Scientist: An acidic aspartate sits in a loop of this mostly helical site, faced by binder arginines. The target is an ECF-subfamily RNA polymerase sigma-70 factor from Nocardioides, and the binder is an antibody Fv.

Target: MSPAVDESHVALVEALRQLPEAQRRALVLHHIADLSVHAVAAEVGVPEGTIKARLSRGRTALAVLLADPDDRPRGGLQEGASHA

Starting Fv: VH: QVQLPESGPRLVKPSETLSLTCSVSGESIPGDYYTNTWIRQHPGKGLEWIGNINLRGHASYSPSLKTRLTISIDTSKNQFYLRLNSATAADTAVYYCARLIFTVDVDDGTFSRKSVWGQGTTVTVSS VL: DIVMTQSPLSLPVTPGEPASISCRSSQSHPEFSLFKRIDWYLQKPGQSPQLLIYLAAIRASGVPDRFSGSGSGTYFTLKISRVEAEDVGVYYCMQRLDDLRTFGQGTKVEIK

Colleague: That is D34. Target residues go unprefixed, while H: and L: mark the heavy and light chains, each numbered sequentially. Every structure and binding verdict here comes from computation, not experiment.

Scientist: With the start as our reference, what does H:Y33D/L:L34W/L:F35L do?

Colleague: H:Y33 contacts L29, A33 and L35 and hydrogen-bonds to E43. L:L34 meets L62 and A63, and L:F35 lies against L12, H31, I32 and L62. Predicted binding is about unchanged. The aspartate and leucine lose most of those contacts while the tryptophan adds R59, so gains may offset losses.

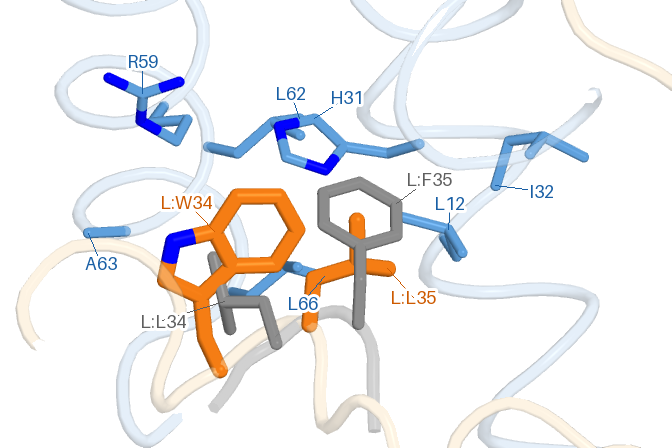
L:L34W/L:F35L near L12, H31, I32 and L62, with old side chains gray, new ones orange and target residues blue. Only one of the repeated predictions is pictured each time, with dashes for its possible hydrogen bonds; the text goes by what most predictions agree on, which may be fewer bonds.

Scientist: And L:F32G, in CDR-L1?

Colleague: The phenylalanine rests against R59. This variant ranks about level. Glycine makes no stable contact, suggesting the ring contributes little.

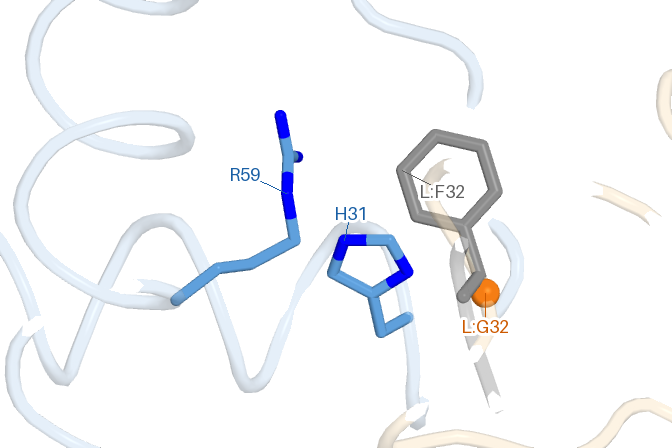
L:F32G beside H31 and R59.

Scientist: What about H:V104Y, in CDR-H3?

Colleague: Valine touches V28. Computed binding goes up, making this the reference. Tyrosine keeps V28, lies along R24 and hydrogen-bonds to it. A ring with a polar tip probably suits this mix of nonpolar surface and charge.

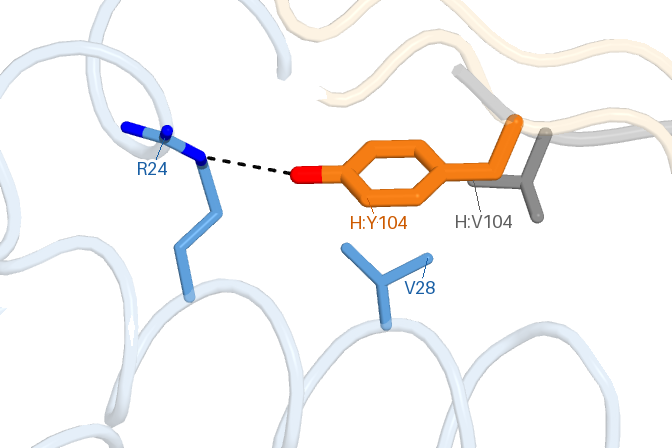
H:V104Y with R24 and V28.

Scientist: How does H:Y104R/L:R37Y/L:D99Q fare?

Colleague: H:Y104 holds R24 and V28, L:R37 forms a salt bridge with D34, and L:D99 grazes S36. It ranks lower. The new tyrosine bonds to H31 and the glutamine meets S36, but H:R104 only brushes V28. Positive charge near R24 may be unwelcome, though no swap is isolated.

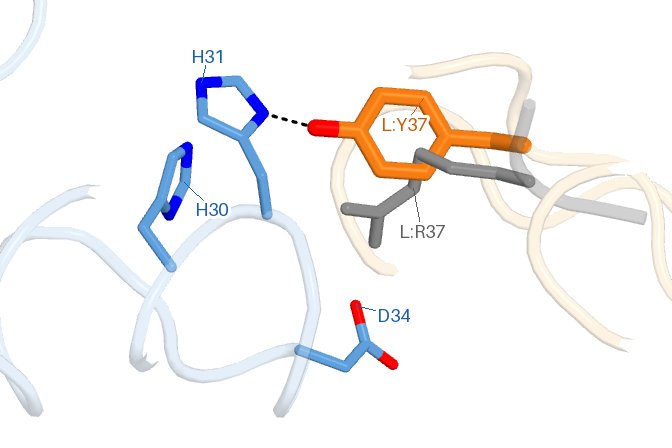
L:R37Y near H30, H31 and D34.

Scientist: Take H:F111L, also in CDR-H3.

Colleague: That phenylalanine sits against H9, V13 and I32. Predicted binding is reduced. Leucine reaches the same residues but perhaps fills the space less well, and the backbone hydrogen bond from H:D108 to R17 disappears.

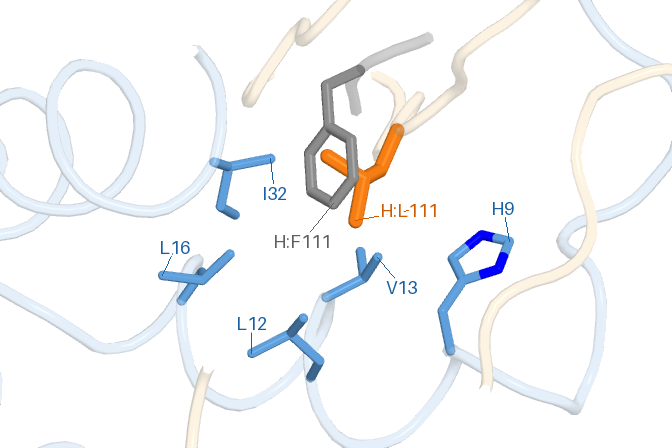
H:F111L among H9, V13 and I32.

Scientist: What happens with L:R37L?

Colleague: This CDR-L1 arginine pairs with D34. Computed binding holds roughly steady. Leucine merely skims H31, so that salt bridge seems dispensable, perhaps because other arginines also serve D34.

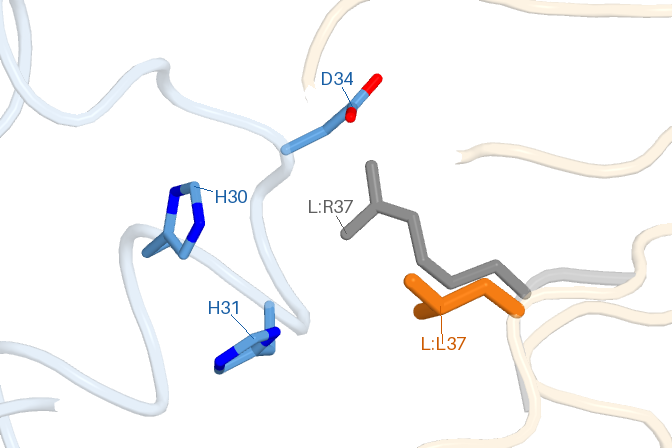
L:R37L near H30, H31 and D34.

Scientist: And L:L55V, in CDR-L2?

Colleague: Leucine leans on I32. Predicted binding is improved, and the swap joins the reference. Valine still meets I32. Meanwhile H:Y104 and H:V106 gain R25, and H:F111 trades V13 for V28, so the smaller side chain may let CDR-H3 settle differently.

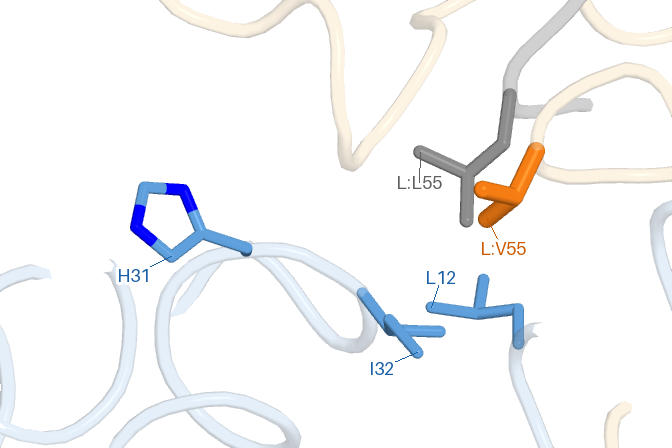
L:L55V with L12, H31 and I32.

Scientist: What comes of H:Y104Q/H:G109Q/L:F32Y?

Colleague: H:Y104 bonds to R24 and covers R25 and V28, H:G109 grazes R24, and L:F32 now has no stable partner. Computed binding goes down. L:Y32 gains H31, but the glutamines scarcely reach the target, and H:F111 loses L16 and V28. Looser CDR-H3 packing is a plausible cause.

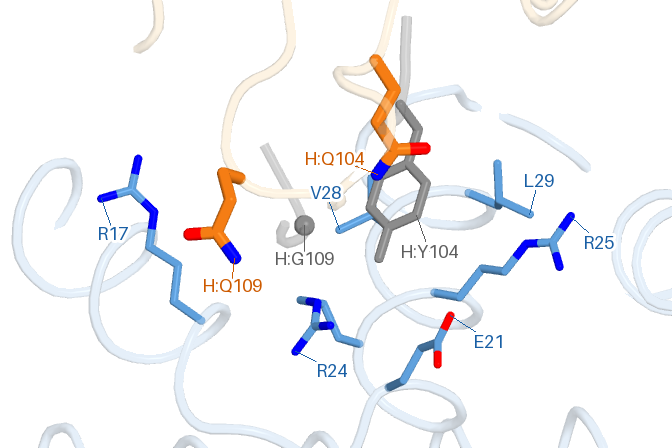
H:Y104Q/H:G109Q near R17, R24, R25 and V28.

Scientist: Consider H:F102W/H:Y104D/L:Y54V.

Colleague: H:F102 covers V28, I32 and A33, H:Y104 engages R24, R25 and V28, and the framework residue L:Y54 meets I32. The variant ranks far lower. Tryptophan exchanges I32 for L29, valine hardly reaches I32, and aspartate finds no lasting partner despite the nearby arginines. Losing both I32 packing and the tyrosine's contacts could explain the drop.

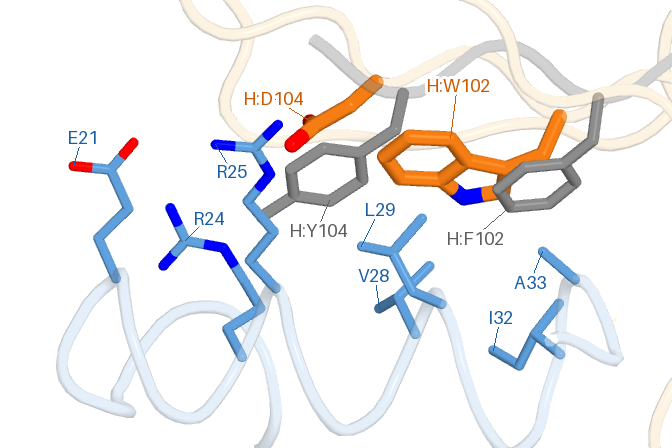
H:F102W/H:Y104D near R24, V28, L29 and I32.

Scientist: What does H:G109Y do?

Colleague: The glycine lightly touches R24. Predicted binding is reduced. Tyrosine lies against R17 and R24, but H:V106 loses R25 and L:A57 loses H9. The loop may need glycine's small size or flexibility.

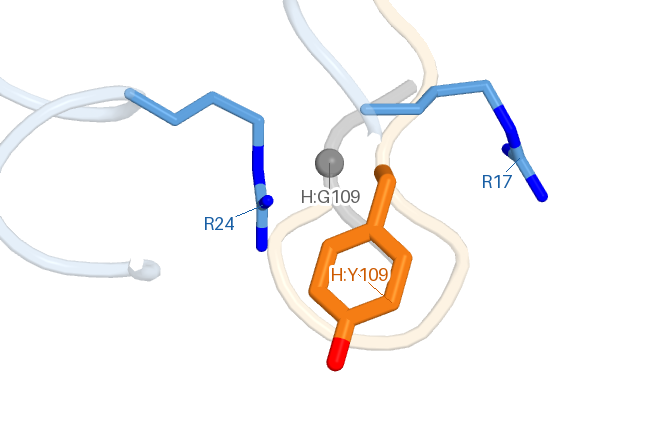
H:G109Y beside R17 and R24.

Scientist: How about H:T35I/H:F102L/H:T110F?

Colleague: Neither threonine, in CDR-H1 or CDR-H3, has a steady contact, while H:F102 covers V28, I32 and A33. This ranks higher and becomes the reference. Isoleucine reaches L35, leucine keeps the old ring's partners, and H:F110 meets H9. The pose shifts too, with H:Y33 bonding to R25 instead of E43 and H:R56 pairing with E43. Added nonpolar contact probably helps, but the credit cannot be divided.

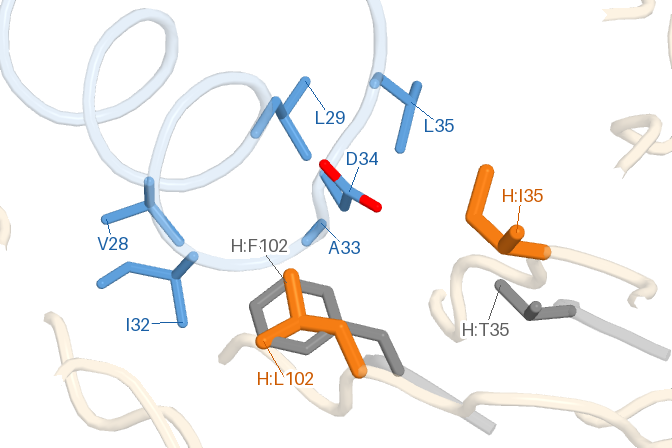
H:F102L/H:T35I with V28, I32, A33 and L35.

Scientist: And L:F35L by itself?

Colleague: The ring sits among L12, L27, H31, I32 and L62. Predicted binding is essentially unchanged. Leucine keeps all but I32, so a smaller hydrophobic side chain seems sufficient.

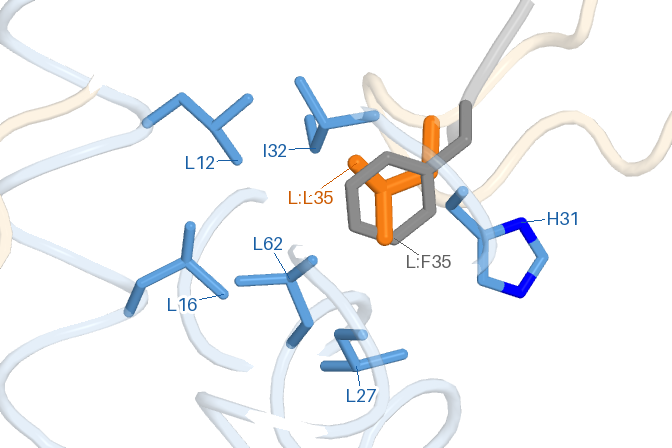
L:F35L among L12, L27, H31, I32 and L62.

Scientist: What about L:R96S, in CDR-L3?

Colleague: This arginine lies against D34, forms a salt bridge with it and hydrogen-bonds to the H31 backbone. Computed binding goes down. Serine hydrogen-bonds to D34, but apparently cannot replace the charge and reach.

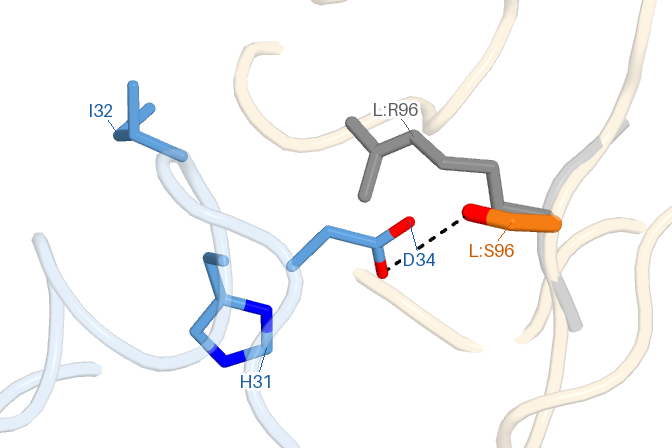
L:R96S with H31, I32 and D34.

Scientist: And H:N54D, in CDR-H2?

Colleague: Asparagine just brushes A39. The ranking hardly moves. Aspartate only skims L35 and A39, so this edge position probably tolerates the charge.

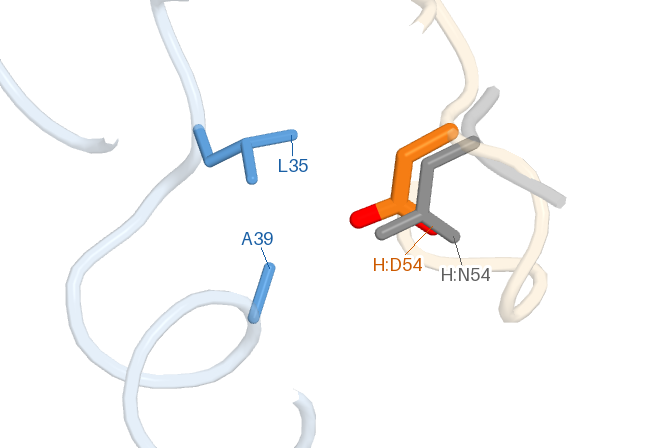
H:N54D near L35 and A39.

Scientist: How does H:L102I/H:F111W/L:R101G compare?

Colleague: H:L102 covers V28, I32 and A33. H:F111 nestles among H9, L12, V13, L16, V28 and I32, with a backbone bond to H9, and L:R101 pairs with D34. Predicted binding is greatly reduced. Isoleucine keeps only A33, tryptophan loses V28 and the backbone bond, and glycine gives up the salt bridge. Any of these could contribute.

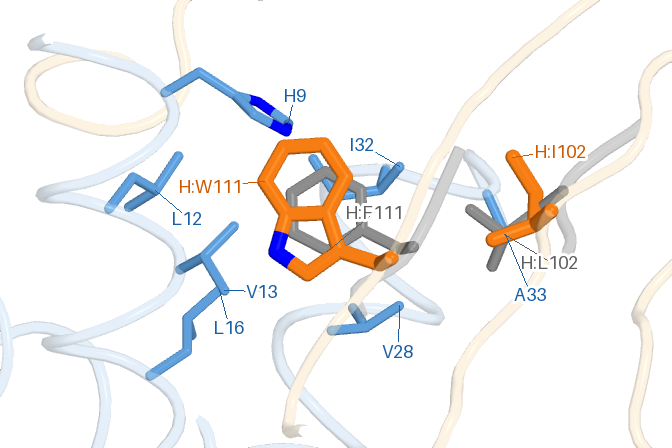
H:F111W/H:L102I with H9, L12, V28, I32 and A33.

Scientist: Which design comes out best overall?

Colleague: The one carrying H:T35I/H:F102L/H:V104Y/H:T110F/L:L55V. It ranks far higher than the start, with a confidently predicted interface.

Final Fv: VH: QVQLPESGPRLVKPSETLSLTCSVSGESIPGDYYINTWIRQHPGKGLEWIGNINLRGHASYSPSLKTRLTISIDTSKNQFYLRLNSATAADTAVYYCARLILTYDVDDGFFSRKSVWGQGTTVTVSS VL: DIVMTQSPLSLPVTPGEPASISCRSSQSHPEFSLFKRIDWYLQKPGQSPQLLIYVAAIRASGVPDRFSGSGSGTYFTLKISRVEAEDVGVYYCMQRLDDLRTFGQGTKVEIK

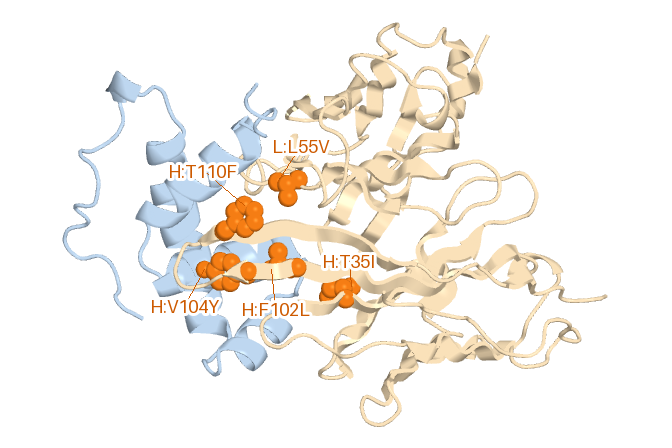
The final complex, target pale blue and binder pale orange, with side chains that differ from the start as orange spheres.

Scientist: So what does this target want?

Colleague: The predictions favor hydrophobic cover around V28 and I32, with phenylalanine at H:111, leucine at H:102, valine at L:55, and phenylalanine or leucine at L:35. They favor tyrosine at H:104 against R24 and V28, and arginine at L:96 for D34, whereas L:R37 is replaceable. H:I35 and H:F110 extend the nonpolar contact, though their support, like that for H:L102, comes from a combined variant.

They disfavor bulk at H:109, leucine at H:111 and serine at L:96. Variants with arginine, glutamine or aspartate at H:104, or without L:Y54 or L:R101, also rank lower, always alongside other swaps.